# Substitutions in a nanobody designed against an Oceanospirillaceae DUF3305 protein

The target was a DUF3305 domain-containing protein from Oceanospirillaceae, possibly represented here by a single domain. The modelled site consisted mainly of strands and loops, with a mixture of hydrophobic, acidic and histidine side chains.

Target sequence: MDLQKTADVWPMQVALLAETVEVNGWESLRWKIKELRPDQLMESGYTDVALELHKDERTAYRFNLNSKQPHLFVLCQEDELGEELTPVHITASQDDAASFMDGEHQLIELPMPAAVQCWIDVYLGVHGELIDEGKKKKKGRGRSSGR

The binder was a 126-residue nanobody that initially had no reliable placement on the target.

Starting sequence: EVQLVESGGGLVQAGDSLRLSCTASGRISLSSAVAWFRQAPGKEREFVSVIRLFNGKTDYADSVRGRFSISADSAKNTVYLQMNSLKPEDTAVYYCAVGFSSPGGRLYQASGYYHWGQGTQVTVSS

Predicted starting complex, target first:
């Protein structure tokens, strides 16, 4: 709990909740975000994460904020027995979140709180937004190993 | 996408020191843990040390505690392993690895890490 909120890092705490749901007549567990706290209270069941902003992800942040429902993406890891799920990463970039999808992780989305939306807007204003389509075209196809 | 390059290995005498470096090609998230593992010939890869970037907390295998020290320089995207009082049993290929700073117990296991360097050889002669 030593991190402080800055213009590009926001320490948060996340708690998960398992809900029993019925799918095709069968009970199943669905994990969801119980709570995302912007402060660092010492409480059982919460995991520390840091929401980071990076200049090279600015296009992804703008895309997210312009959507009908801006979201945060919480990447979670199963324990070795597959019985518990732990938050390990939070991001405002879908591209960032997608880079960790490997079958051993689960992605949980939640609506982005208004305060976080404002914080990201300030960041984009300070660092200058990437020009939407005015960015010099990078070989989107001629790019080497693309991504 | 992130590439890790280790350096600083070599041949030394027992009792000597070495400092290994692990430099990342891009930014490493604060959600990450960076660890050193080592593998001697014919043995399994074993945990050596870890630093959690979120809060800077470190931990060590019992076999190296008090002799090795891990640190990070975020400005250079580099993690260091200072190895003091080296012993012949420290001879191995040392790997750096990046994974999540998970409290769930995978921090000390190679399976918890998703980016790996190519390794650097450390040889300690008697």

Numbering runs sequentially along each chain and follows no antibody scheme. All structures and binding outcomes were computed, and however credible they seem, none was measured.

## 1. S31G

S31G, in CDR1, scored below the starting design. Neither version could be placed reliably on the target, so contacts could not explain the cost of removing the serine side chain.

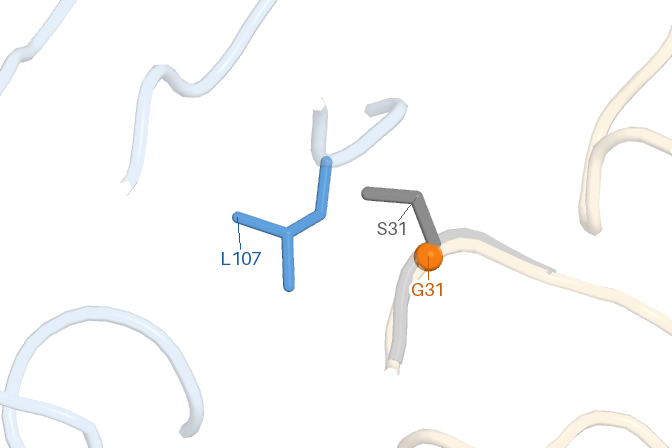
S31G near target Leu107, with the old binder laid onto the new pose; close-ups show the old side chain in gray, the new one in orange and target residues in blue. Dashes in these pictures mark polar contacts in a single prediction; the description keeps to bonds found in a majority of the models.

## 2. L30W

L30W also scored below the start. A bulky indole replaced the CDR1 leucine, but the pose stayed uncertain and offered no structural explanation.

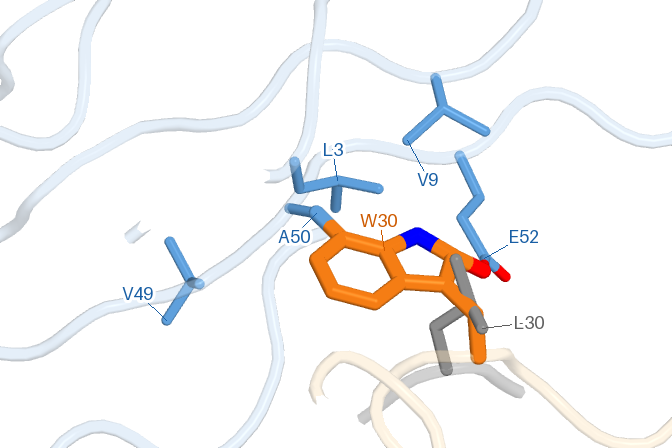
L30W with target Leu3, Val9, Val49, Ala50 and Glu52.

## 3. S29D

With S29D, the nanobody again scored below the starting design. Added negative charge in CDR1 may have suited this acidic target poorly, although there was no dependable pose to support that inference.

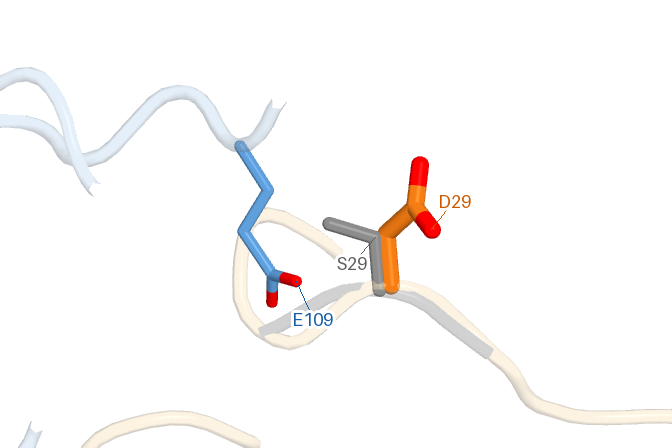
S29D near target Glu109, with the old binder laid onto the new pose.

## 4. L53R

L53R, in CDR2, scored above the start and was carried forward as the best design so far. The nanobody now took a defined position, yet its Arg53 made no consistent contact with the target. The benefit may have been indirect, through the shape of CDR2 or longer-range attraction to the acidic surface.

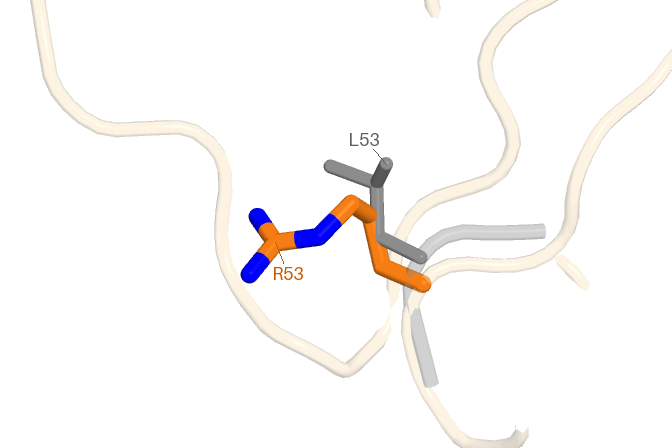
L53R, with no target residue close enough to be drawn.

## 5. S102P

Adding S102P in CDR3 gave a variant that scored below the L53R design. Binder Ser102 had only grazed target Gln77, Thr86, Pro87 and Val88, but with proline the pose became uncertain. The ring may have crowded this spot or restricted the loop's backbone.

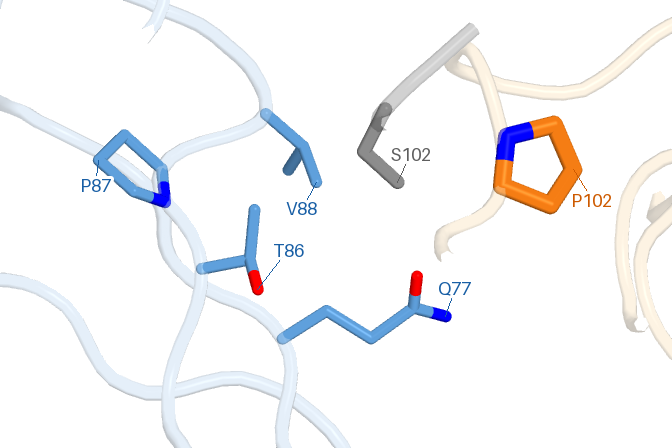
S102P laid onto the earlier design's pose, with target Gln77, Thr86, Pro87 and Val88.

## 6. N55Q

The CDR2 substitution N55Q scored below the best design so far. Binder Asn55 had brushed target Met1, and the longer glutamine lightly touched Asp48 as well. Elsewhere, binder Ser29 gained a hydrogen bond to target Glu52, binder Ser102 gained one to the backbone of target Pro87, and binder Arg106 settled against target Glu80. These added contacts did not account for the decline, and Asn55 was retained.

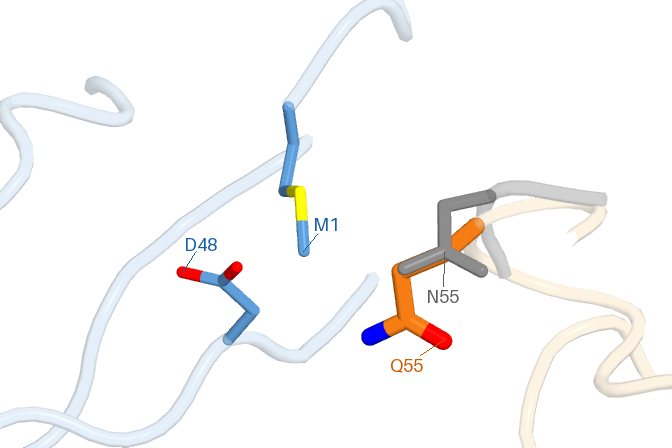
N55Q with target Met1 and Asp48.

## 7. S102R

S102R scored far below the L53R design. The serine's light contact with target Gln77 and the Thr86 to Val88 stretch gave way to an unresolved pose. Together with the proline result, this suggested that the position suited a small, unconstrained residue, even with target glutamates nearby to attract an arginine.

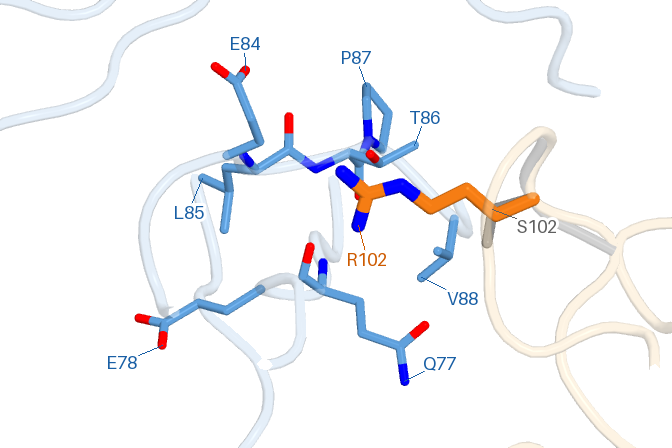
S102R laid onto the earlier design's pose, with target Gln77, Glu78 and Glu84 through Val88.

## 8. S31Q

The variant carrying S31Q scored below the best design so far. Binder Ser31 had rested against target His89 and hydrogen-bonded both to it and to the backbone of target Val88. With glutamine, no reliable pose remained. Its amide can form hydrogen bonds too, but the side chain was probably too long for partners so close.

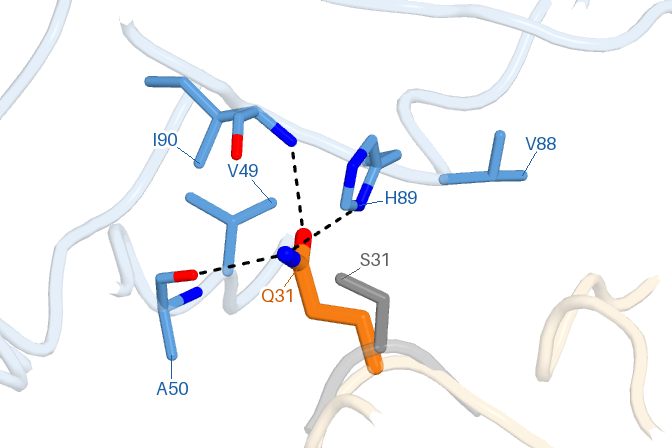
S31Q with target Val49, Ala50, Val88, His89 and Ile90.

## 9. F54S

F54S, in CDR2, scored far below the L53R design. The ring of binder Phe54 had lain against target Leu3, Asp48, Val49 and Ala50, a largely hydrophobic patch. The serine variant had no settled placement, presumably because a small polar group could not cover that surface.

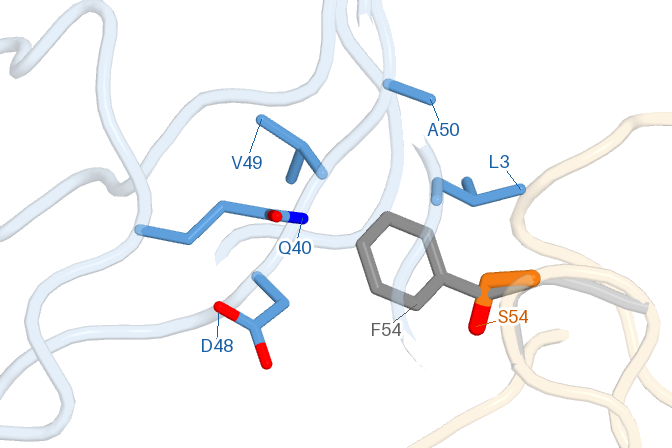
F54S laid onto the earlier design's pose, with target Leu3, Gln40, Asp48, Val49 and Ala50.

## 10. F100I

With F100I in CDR3, the nanobody scored far below the best design so far. Binder Phe100 had packed against the target's Leu75, Val88, Phe100 and His105, whereas isoleucine left the pose in doubt. Hydrophobicity alone seemed insufficient, since isoleucine lacks the reach and flat face of an aromatic ring.

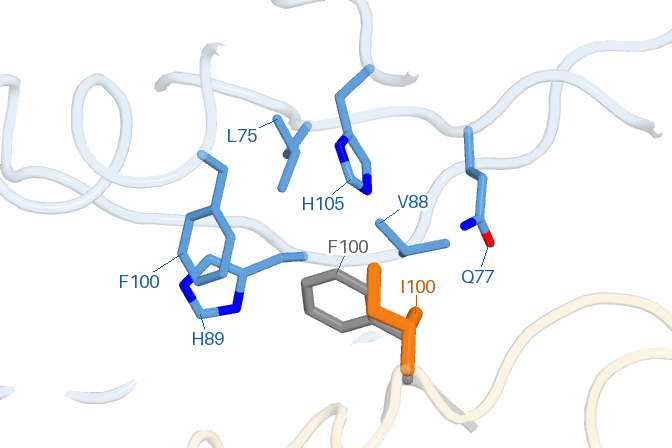
F100I laid onto the earlier design's pose, with target residues including Leu75, Val88, Phe100 and His105.

## 11. F54Y

F54Y scored far below the L53R design. Although it added only a hydroxyl to the ring that had covered target Leu3 and Asp48 to Ala50, the nanobody could no longer be placed with confidence. The hydroxyl may have lacked room or been costly to bury.

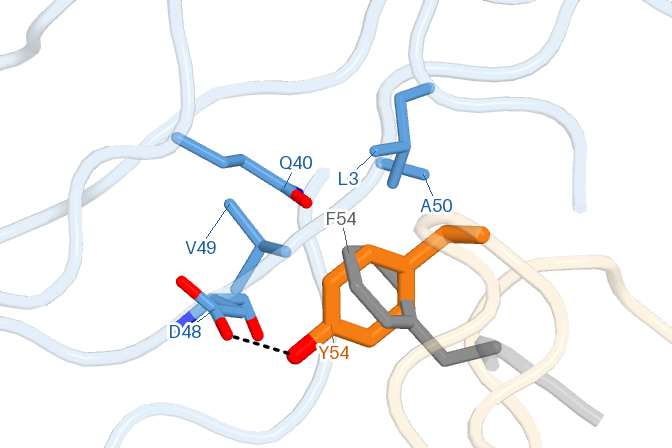
F54Y with target Leu3, Gln40, Asp48, Val49 and Ala50.

## 12. S31K

The S31K variant scored far below the best design so far. The serine's hydrogen bonds to target His89 and the Val88 backbone were replaced by no dependable arrangement. Lysine probably shared glutamine's excess length while also bringing a charge into a partly hydrophobic space.

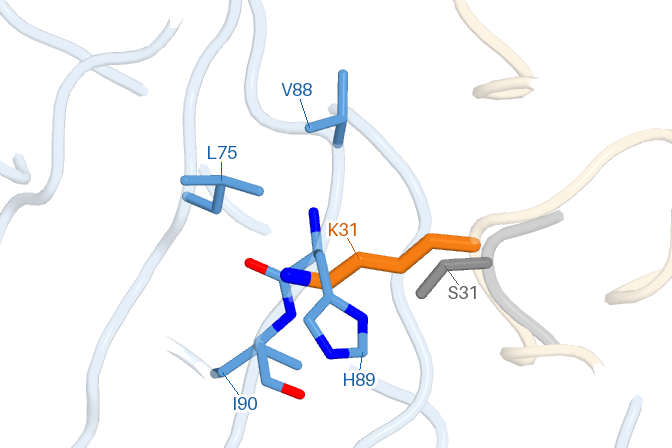
S31K laid onto the earlier design's pose, with target Leu75, Val88, His89 and Ile90.

## 13. F54H

F54H produced a design that scored far below L53R alone, and its pose was uncertain. Histidine kept a flat ring, but a smaller and more polar one, which likely matched target Leu3, Val49 and Ala50 less well than phenylalanine had.

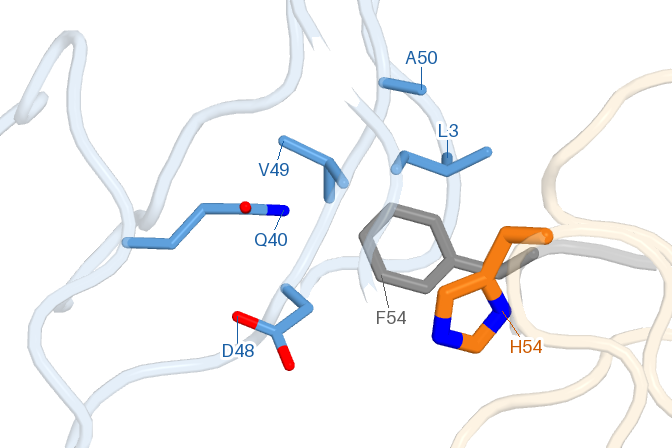
F54H laid onto the earlier design's pose, with target Leu3, Gln40, Asp48, Val49 and Ala50.

## 14. F100W

F100W scored above the L53R design, making L53R+F100W the best design so far. Binder Trp100 kept the packing against target Leu75, Val88 and Phe100, extended it to His89, and formed a hydrogen bond with His105, against which the phenylalanine had only rested. Binder Phe54 also reached target Gln40, and binder Ser102 hydrogen-bonded to the backbone of target Pro87.

Where isoleucine had removed the aromatic surface, tryptophan enlarged it and added a ring NH. That combination plausibly suited a hydrophobic patch bordered by histidines.

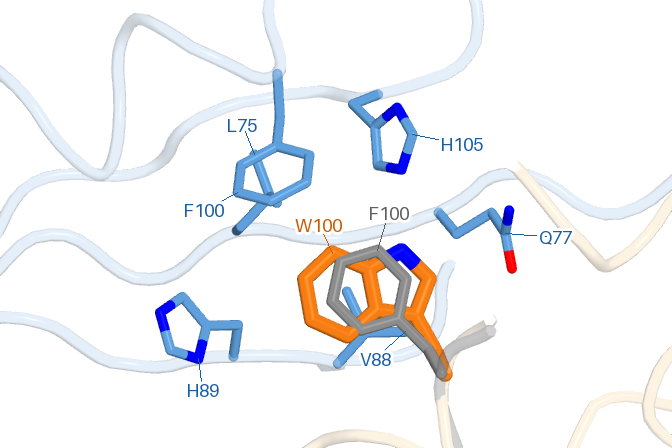
F100W with target Leu75, Gln77, Val88, His89, Phe100 and His105.

## 15. F54Q

F54Q scored far below L53R+F100W. Binder Phe54 had been covering target Leu3, Gln40 and Asp48 to Ala50, and glutamine yielded no trustworthy pose. Like serine, tyrosine and histidine, it introduced polarity where a plain nonpolar ring appeared to fit best.

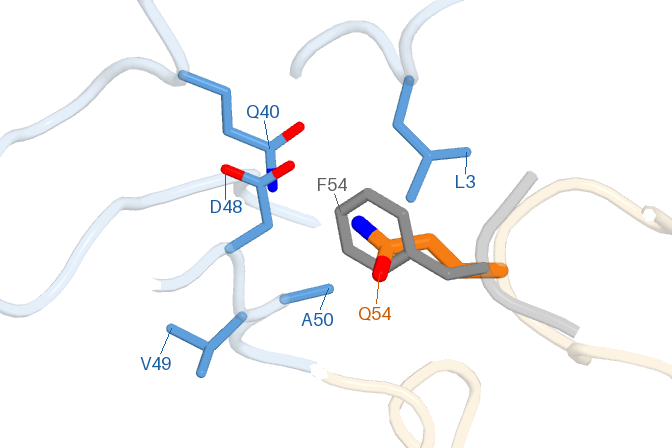
F54Q with target Leu3, Gln40, Asp48, Val49 and Ala50.

## 16. R27G

With R27G in CDR1, the design scored far below L53R+F100W. Binder Arg27 had formed salt bridges with target Asp56 and Glu57 while lying against and hydrogen-bonding to target His54. Glycine could supply none of this, and the placement became unreliable, suggesting that the arginine anchored CDR1 to this acidic loop.

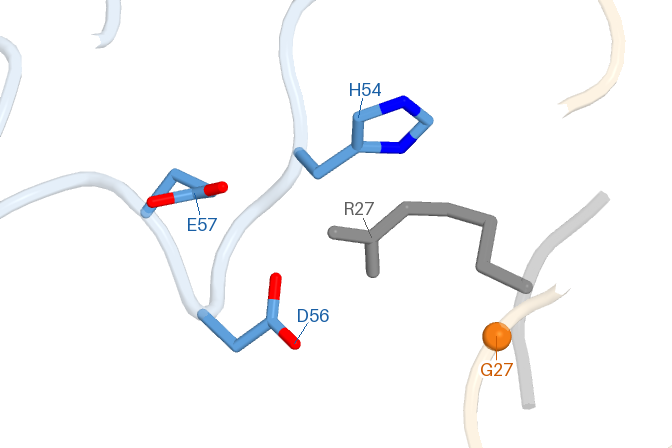
R27G laid onto the earlier design's pose, with target His54, Asp56 and Glu57.

## 17. S31N

S31N scored above the best design so far and was kept. Going into this step, binder Ser31 had packed against and hydrogen-bonded to target His89. Asn31 preserved that hydrogen bond, added one to the backbone of target Ala50, and shifted its packing to target Val49 and Ala50. Asparagine seemed long enough to bridge the two strands without the excess reach of glutamine or lysine.

The gain came despite losses elsewhere. Binder Phe54 no longer met target Gln40, binder Trp100 left target Leu75, and binder Ser102 lost its bond to the target's Pro87 backbone.

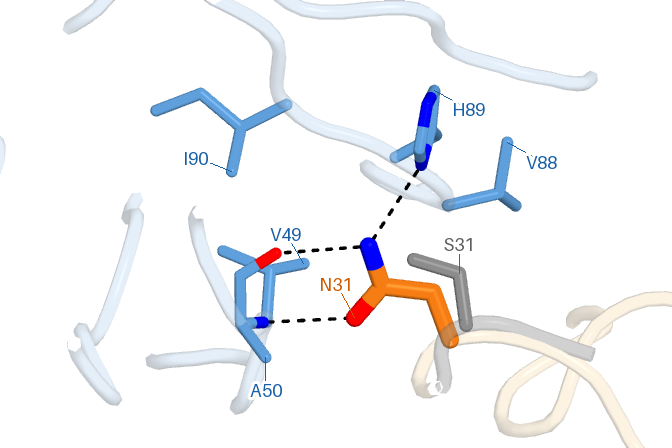
S31N with target Val49, Ala50, Val88, His89 and Ile90.

## The final design and what the predictions favored

The best design overall, S31N+L53R+F100W, scored far above the start and had a confidently predicted interface.

Final sequence: EVQLVESGGGLVQAGDSLRLSCTASGRISLNSAVAWFRQAPGKEREFVSVIRRFNGKTDYADSVRGRFSISADSAKNTVYLQMNSLKPEDTAVYYCAVGWSSPGGRLYQASGYYHWGQGTQVTVSS

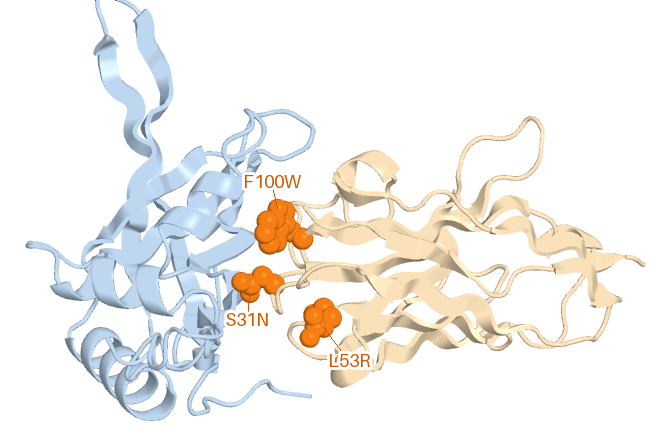
The whole final complex, with the target in pale blue, the binder in pale orange and the side chains that differ from the start as orange spheres.

The predictions favored a binder with two aromatic anchors: phenylalanine at position 54 on the target's Leu3, Val49 and Ala50, and tryptophan at 100 among the target's Val88, His89, Phe100 and His105. In CDR1, they favored arginine at 27 to pair with target Asp56 and Glu57, and a short amide at 31 to link target Ala50 and His89. Arginine at 53 helped without a steady contact of its own. In support, binder Ser29 and the Leu30 backbone hydrogen-bonded to target Glu52, the Leu30 side chain lay against target Val9 and Ala50, and binder Arg106 engaged target Glu80 and the Glu78 backbone.

The predictions weighed most heavily against polar groups at binder position 54, losing the ring at 100 or the arginine at 27, and long, positively charged side chains at 31 or 102. Glutamine at 31 or 55 and proline at 102 were also disfavored, as were Asp29, Trp30 and Gly31, although these last three were tried only before a pose had emerged.